The target is the archaeal large ribosomal subunit protein uL23: MEVDRAWEVIENPHMTEQAMDMIDQENKLVLMVDLEADKNQVQDAIETLFDVTVEKVNTNITSSAKKKAFVRLSPSDDAMDLATELGMM

The starting binder is a nanobody (VHH) of 116 residues: EVQLVESGGGLVQPGRSLTLSCAASGFTVSGKKMGWYRQAPGKQRELVAAILLRLIVYADSVKGRFTISRDNAKNSIYLQMNSLRPEDTALYYCAAAGNSPKADYWGQGTQVTVSS

Computed backbone of the complex, before any changes:
């Protein structure tokens, strides 16, 4: 995926206490993403921007009509390290 | 009310430098997805550089020559443009994401012209 397309898929990190617990406990990042992006596009964007391997993406649509993505990284990548590098911690 | 005000454009010779500034009001820049876009006459608007937290991206055409930065105390972002070329001539816009992944807020733009 091209970097400018990947940049359009990813919105802001979701930085609630529950989302931060998932980083540590489940190796997951929680991100707000483009409502029209599917799981494959979210995976491609994350792998393009952050140079990591994504194991699985789950999404849901919130009551405010935003898409929340739950991005589990492969065991070879540490979501805590990535979150720190991004300034989420 | 959200406002983005660009400044720093002008006419410069090839190989010279300019610094663009974008002052934001109505929101805090530190947690916002923000960027610089440009549009030359007859062309589509394109991403030049963007910033979210510590993540920075550049278009391939400007990588190594342009640097985006953020100053949270001044609530501003900047674009340092070095080694300017005639093909960098464009109207440069500051943009910020709102409630969607697409840029919702745009400045009026500042003209950069690189010519002998």
């Amino acid at each position: 995926m091209e970097v400018d397309r990947a940049w359009e898929v990813i919105e802001n990190p979701h930085m609630t206490e529950q989302a931060m617990d998932m980083i540590d406990q489940e190796n997951k990042l929680v991100l707000m993403v483009d409502l029209e992006a599917d799981k494959n596009q979210v995976q491609d964007a994350i792998e393009t921007l952050f140079d990591v391997t994504v194991e699985k993406v789950n999404t849901n649509i919130t009551s405010s009509a935003k898409k929340k993505a739950f991005v589990r990284l492969s065991p070879s990548d540490d979501a805590m390290d990535l979150a720190t590098e991004l300034g989420m911690m | 009310e959200v406002q983005l005000v660009e400044s720093g454009g002008g006419l410069v010779q090839p190989g010279r430098s300019l610094t663009l500034s974008c002052a934001a009001s109505g929101f805090t820049v530190s947690g916002k997805k923000m960027g610089w876009y440009r549009q030359a006459p007859g062309k589509q608007r394109e991403l030049v550089a963007a910033i979210l937290l510590r993540l920075i991206v550049y278009a391939d055409s400007v990588k190594g020559r342009f640097t985006i930065s953020r100053d949270n105390a001044k609530n501003s972002i900047y674009l340092q443009m070095n080694s300017l070329r005639p093909e960098d001539t464009a109207l440069y816009y500051c943009a910020a994401a709102g409630n969607s992944p697409k840029a919702d807020y745009w400045g009026q733009g500042t003209q950069v012209t690189v010519s002998s």

The site on the target includes helical residues V3, D4, W7, E8, L49, F50, E85 and L86, strand residues E11, P13 and K66, and loop residues I10, D34 and G87. At the start, binder K33 in CDR1 and A50, L52, L55 and V57 in CDR2 gather around target W7, while binder N99 in CDR3 rests against target K66.

Residues are numbered sequentially along each chain, not by an antibody scheme. All structures and outcomes here are computed predictions, untested by experiment. Each step applies one or two swaps to the current lead, the best binder so far, and is compared with it.

## Step 1: L52→G and N99→E

The L52→G, N99→E variant shows poorer predicted binding. In the current lead, L52 lies against target W7 and P13, and N99 against target K66; the variant has no reliable pose. Glycine removes a hydrophobic side chain, which may matter, but the two swaps cannot be separated.

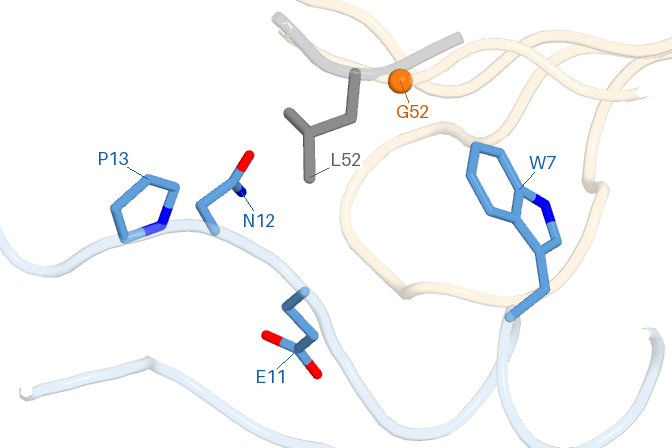
Binder L52→G beside target W7, E11, N12 and P13, with the old side chain gray, the new one orange and target residues blue. Only one of the repeated predictions is pictured each time, with dashes for its possible hydrogen bonds; some don't hold up in repeat predictions, and the text doesn't count them.

## Step 2: A103→P

The swap is A103→P, and the predicted verdict is stabilizing for binding. Neither residue at this CDR3 position makes lasting contact with the target, but neighboring K102 gains packing against target E8. Proline restricts the backbone and may help shape the loop. P103 is carried forward.

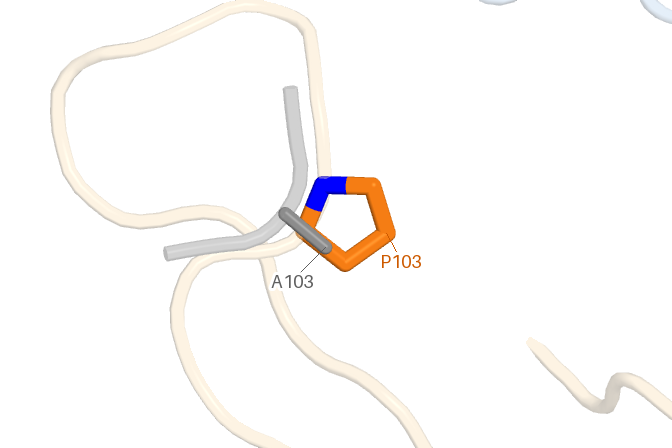
Binder A103→P, with no target residue near enough to draw.

## Step 3: V57→M

With V57→M present, the binder's hold on the target is expected to loosen sharply. V57 fits against target V3 and W7, whereas the methionine variant cannot be placed with confidence. A longer, more flexible side chain probably suits this spot poorly.

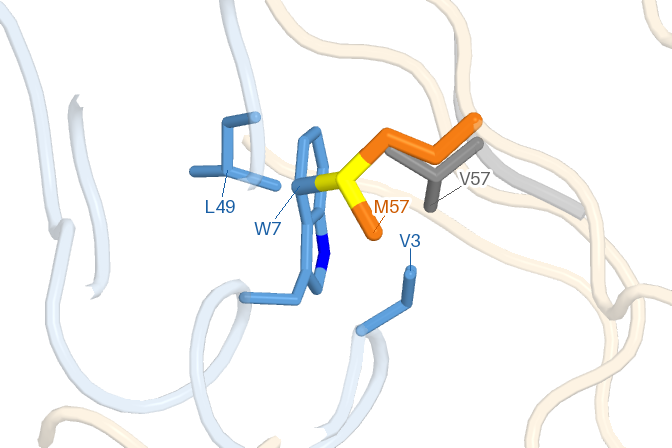
Binder V57→M beside target V3, W7 and L49.

## Step 4: V57→L and P101→Y

The V57→L, P101→Y variant is predicted to be a far worse binder than the current lead. V57 meets target V3 and W7, and P101 in CDR3 meets target E11 and D34. Both replacements are larger and no dependable pose emerges, so crowding at either position is plausible.

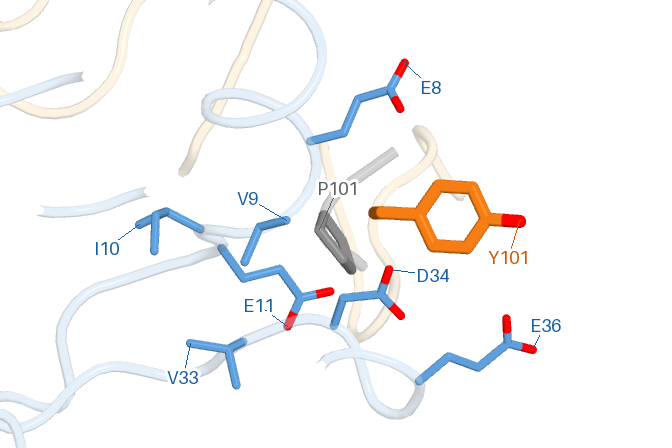
Binder P101→Y near target E8, E11, D34 and E36.

## Step 5: R54→L and S100→G

With R54→L and S100→G in place, the binder is predicted to outperform the current lead. In CDR2, L54 gives up arginine's hydrogen bond to the target T84 backbone and its contact with target E85. It keeps the backbone-to-backbone bond with target L86 and the packing against target L86 and G87.

In CDR3, S100 only grazes target E11 and K66, whereas the G100 backbone hydrogen-bonds to that glutamate. Binder N99 now bonds to target K66 through its side chain instead of its backbone. Glycine may let the loop settle closer, though neither swap is tested alone. Both are carried forward.

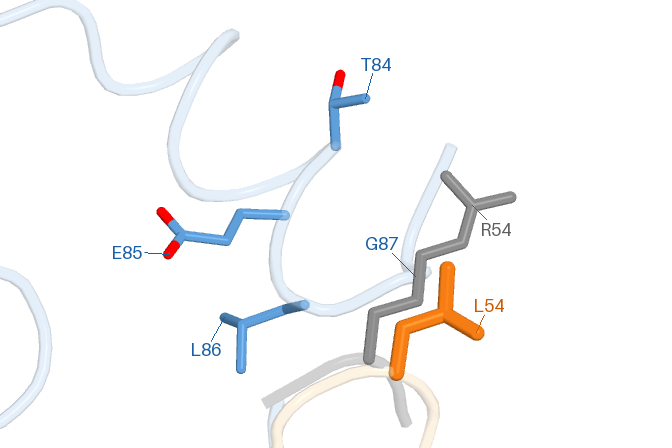
Binder R54→L beside target T84, E85, L86 and G87.

## Step 6: A50→T and G100→S

The A50→T, G100→S variant shows much poorer predicted binding. A50 sits against target W7 and G100 bonds to target E11, but the variant finds no convincing pose. Earlier leads dock with S100, which hints that branched threonine crowds the tryptophan, although its share is not isolated.

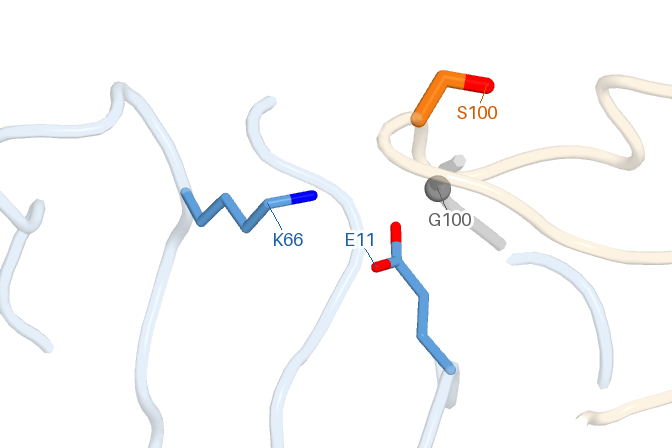
Binder G100→S beside target E11 and K66.

## Step 7: K33→I

For K33→I, the computed verdict is strongly destabilizing for binding. K33 lies along target W7 and hydrogen-bonds to the backbone of target W7 and I10. Isoleucine has no side-chain donor for those bonds, which likely explains why the variant has no reliable placement.

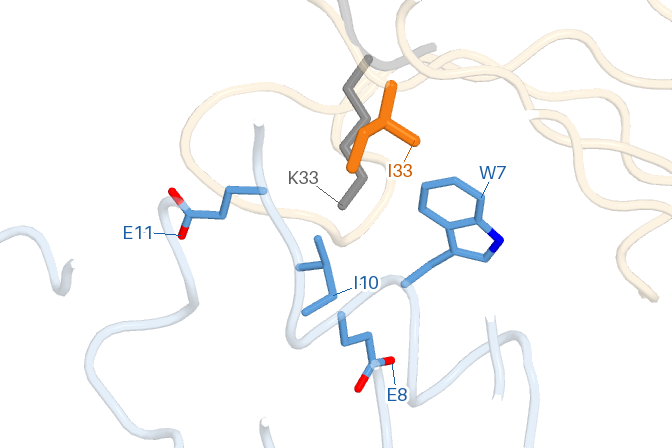
Binder K33→I beside target W7, E8, I10 and E11.

## Step 8: L52→D and G100→Y

Once L52→D and G100→Y are present, the modelled hold loosens greatly. L52 covers part of target W7 and G100 bonds to target E11; the variant's pose is uncertain. A charge beside the tryptophan ring or a bulky ring in place of glycine could each be responsible.

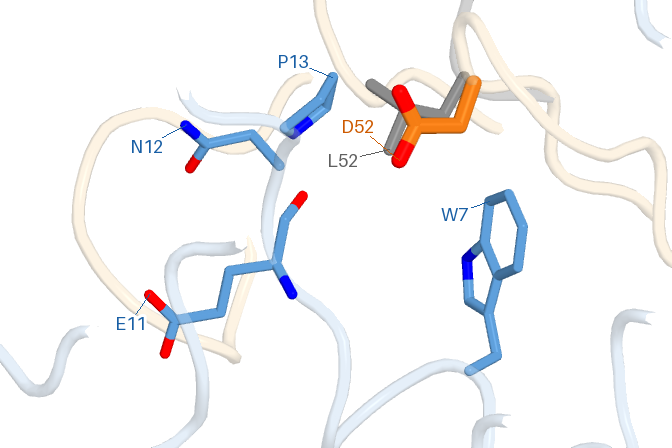
Binder L52→D beside target W7, E11, N12 and P13.

## Step 9: V57→L and P101→A

The V57→L, P101→A variant is a worse predicted binder than the current lead. L57 stays on target W7 but trades target V3 for L49. A101 keeps target E11 and D34 but loses target E8. The hydrogen bonds from N99 to target K66 and from G100 to target E11 also disappear, suggesting that CDR3 shifts.

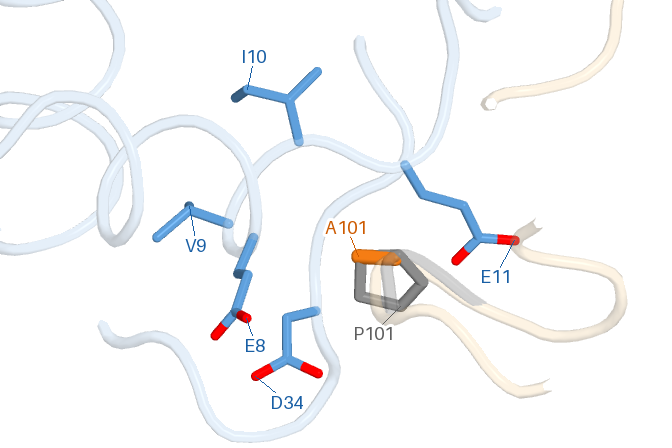
Binder P101→A near target E8, E11 and D34.

## Step 10: P101→Q

With P101→Q in place, the binder is computed to underperform the current lead by a wide margin. Proline touches target E8, E11 and D34, while glutamine retains only E11. The N99 and G100 hydrogen bonds go too, as does the salt bridge from K102 to target D34. A long side chain here seems to unseat its CDR3 neighbors.

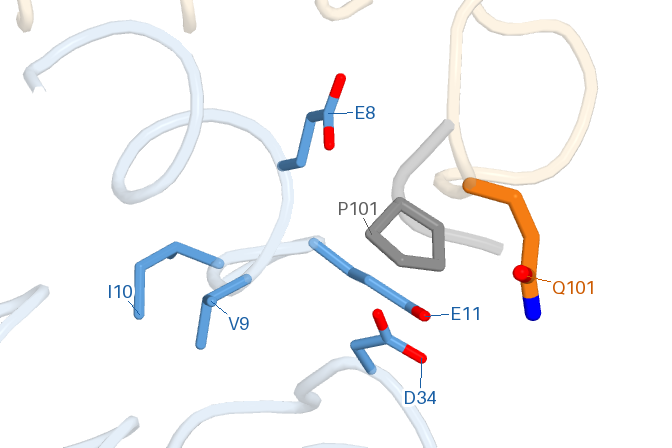
Binder P101→Q near target E8, E11 and D34.

## Step 11: L55→F

The L55→F variant shows essentially unchanged predicted binding. Leucine contacts target W7, F50 and L86, and phenylalanine adds target L49. This hydrophobic patch appears to accept either side chain, and the current lead keeps L55.

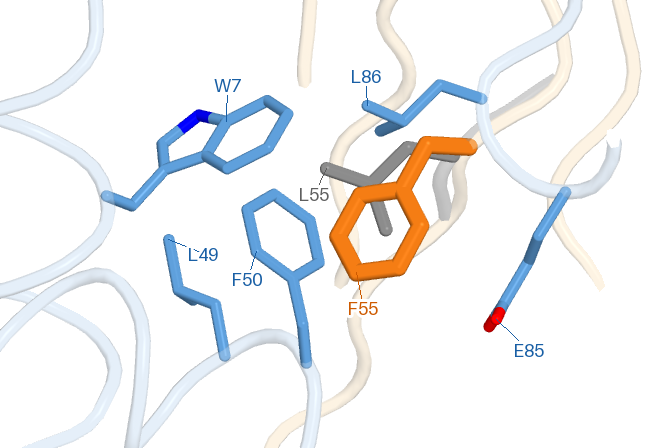
Binder L55→F among target W7, L49, F50, E85 and L86.

## Step 12: G100→V and P101→D

The swaps are G100→V and P101→D, and the predicted verdict is strongly destabilizing. The original pair lies against target E8, E11 and D34, and the variant yields no trustworthy pose. Valine may strain the loop, or aspartate may be repelled by these acidic residues.

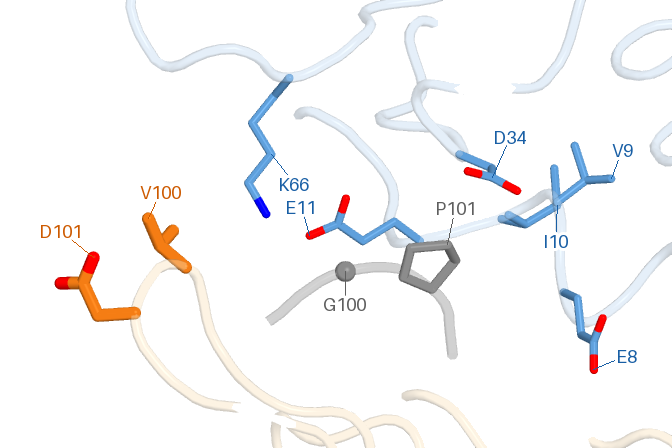
Binder G100→V and P101→D, laid onto the earlier design's pose, near target E8, E11, D34 and K66.

## Step 13: K33→V and L55→N

Given K33→V and L55→N, the binder's hold is expected to loosen severely. No dependable pose remains. Valine cannot make lysine's bonds to the backbone of target W7 and I10, and polar asparagine seems a poor match for target W7, F50 and L86. Either could account for the drop.

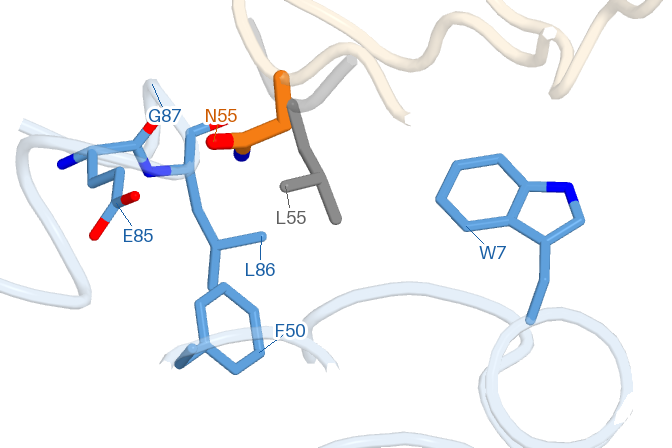
Binder L55→N, laid onto the earlier design's pose, near target W7, F50 and L86.

## Step 14: L54→F and Y58→N

The L54→F, Y58→N variant is modelled as a worse binder than the current lead. F54 keeps leucine's contacts with target L86 and G87, and CDR2 position 58 only brushes target V3 either way. The salt bridge from K102 to target D34 is lost, but contacts at the swapped positions do not explain the result.

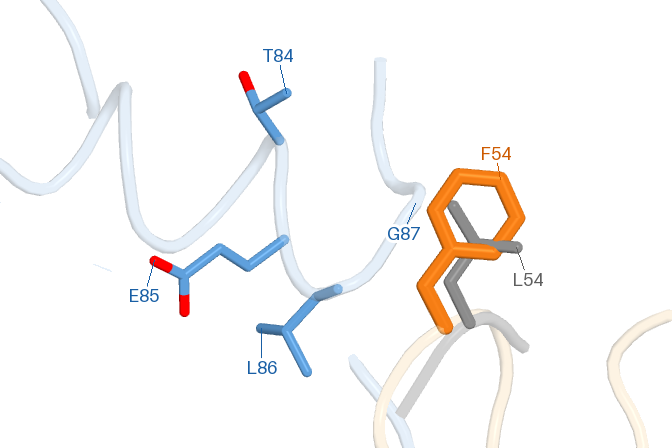
Binder L54→F beside target T84, E85, L86 and G87.

## Step 15: L55→F and P101→A

With L55→F and P101→A in place, the binder roughly matches the current lead in predicted binding and does not replace it. F55 adds target L49 and E85, while A101 loses target E8. Also lost are L54's packing against target L86, V57's against target V3, and G100's bond to target E11. Alanine seems tolerable here, which points to V57→L as the likelier cost in step 9.

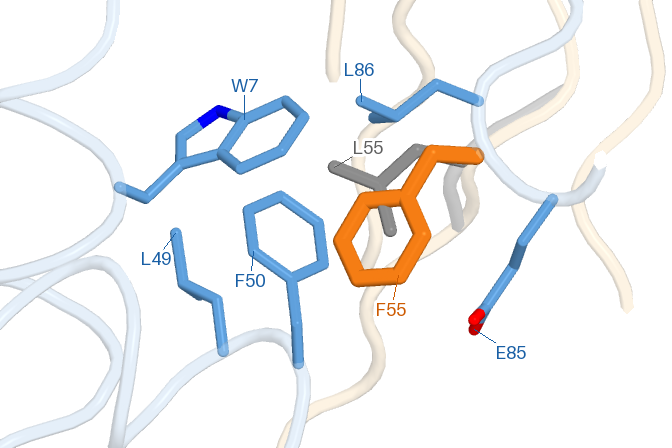
Binder L55→F beside target W7, L49, F50, E85 and L86.

## Step 16: P101→K and K102→Y

The P101→K, K102→Y variant shows far poorer computed binding. K101 forms salt bridges with target D34 and E36 but leaves target E8 and E11. Y102 stays against target E8 without lysine's bridge to target D34, and G100 loses its hydrogen bond. Although L52 gains target P13 and L54 gains target E85, the new contacts apparently cannot make up for the disturbed CDR3.

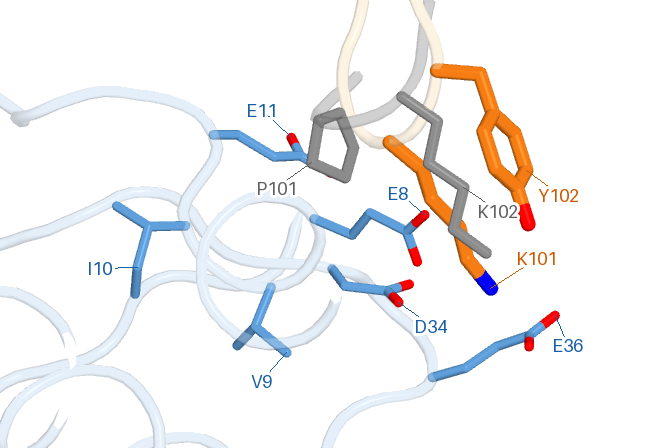
Binder P101→K and K102→Y near target E8, E11, D34 and E36.

## Step 17: G100→K

For G100→K, the modelled verdict is strongly destabilizing for binding. Lysine only skims target E11 and K66, without glycine's backbone bond. N99 reverts to a backbone bond with target K66, P101 leaves target E8, and K102 loses its bridge to target D34. Even beside a glutamate, a close backbone approach seems worth more than a positive charge.

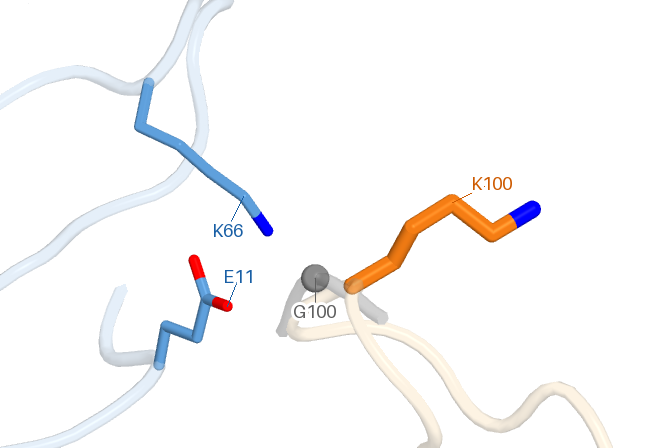
Binder G100→K beside target E11 and K66.

## Step 18: S30→D and L55→F

Provided S30→D and L55→F are both present, the binder's hold is predicted to tighten. F55 adds target L49 and E85 to leucine's contacts, while L54 stops packing against target L86 and V57 leaves target V3. Since L55→F alone is neutral, the gain appears to depend on D30, at least alongside F55. The contacts do not show why, as this CDR1 position has no lasting target contact before or after. Both swaps are kept.

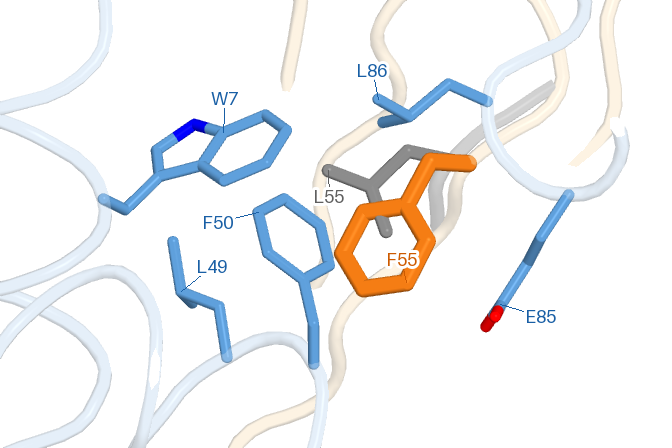
Binder L55→F with target W7, L49, F50, E85 and L86.

## The best design

The best design overall comes from step 18 and is predicted to bind far better than the start. It carries S30→D, R54→L, L55→F, S100→G and A103→P: EVQLVESGGGLVQPGRSLTLSCAASGFTVDGKKMGWYRQAPGKQRELVAAILLLFIVYADSVKGRFTISRDNAKNSIYLQMNSLRPEDTALYYCAAAGNGPKPDYWGQGTQVTVSS

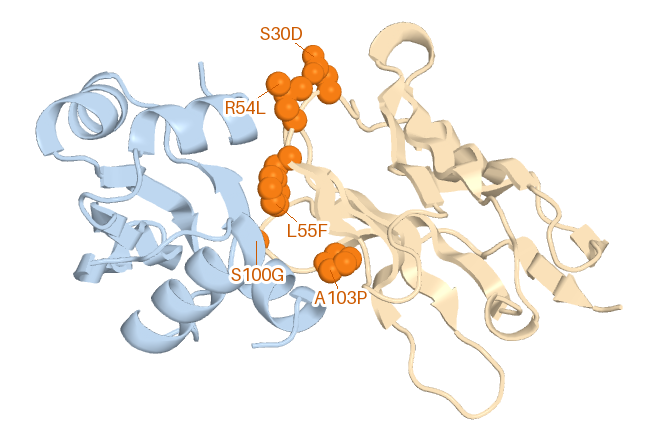
The whole final complex, with the target pale blue, the binder pale orange and side chains that differ from the start as orange spheres.

## What this target wants

The predictions favor a binder that surrounds target W7. Binder K33 supplies hydrogen bonds to the target backbone, while framework L47 and CDR2 residues A50, L52 and V57 supply hydrophobic packing. Binder position 55 takes leucine or phenylalanine, and position 54 bonds to target L86 through its backbone.

In CDR3, the predictions favor N99 bonding to target K66, glycine at 100 against target E11, a compact residue such as proline at 101, and K102 beside target E8. Away from direct contact, they favor binder P103, and D30 together with F55.

The clearest things to avoid in the binder are losing the amino group at 33, lengthening 57, and putting long side chains at 100 or 101. Paired swaps also caution, less directly, against threonine at 50, glycine or aspartate at 52, and asparagine at 55.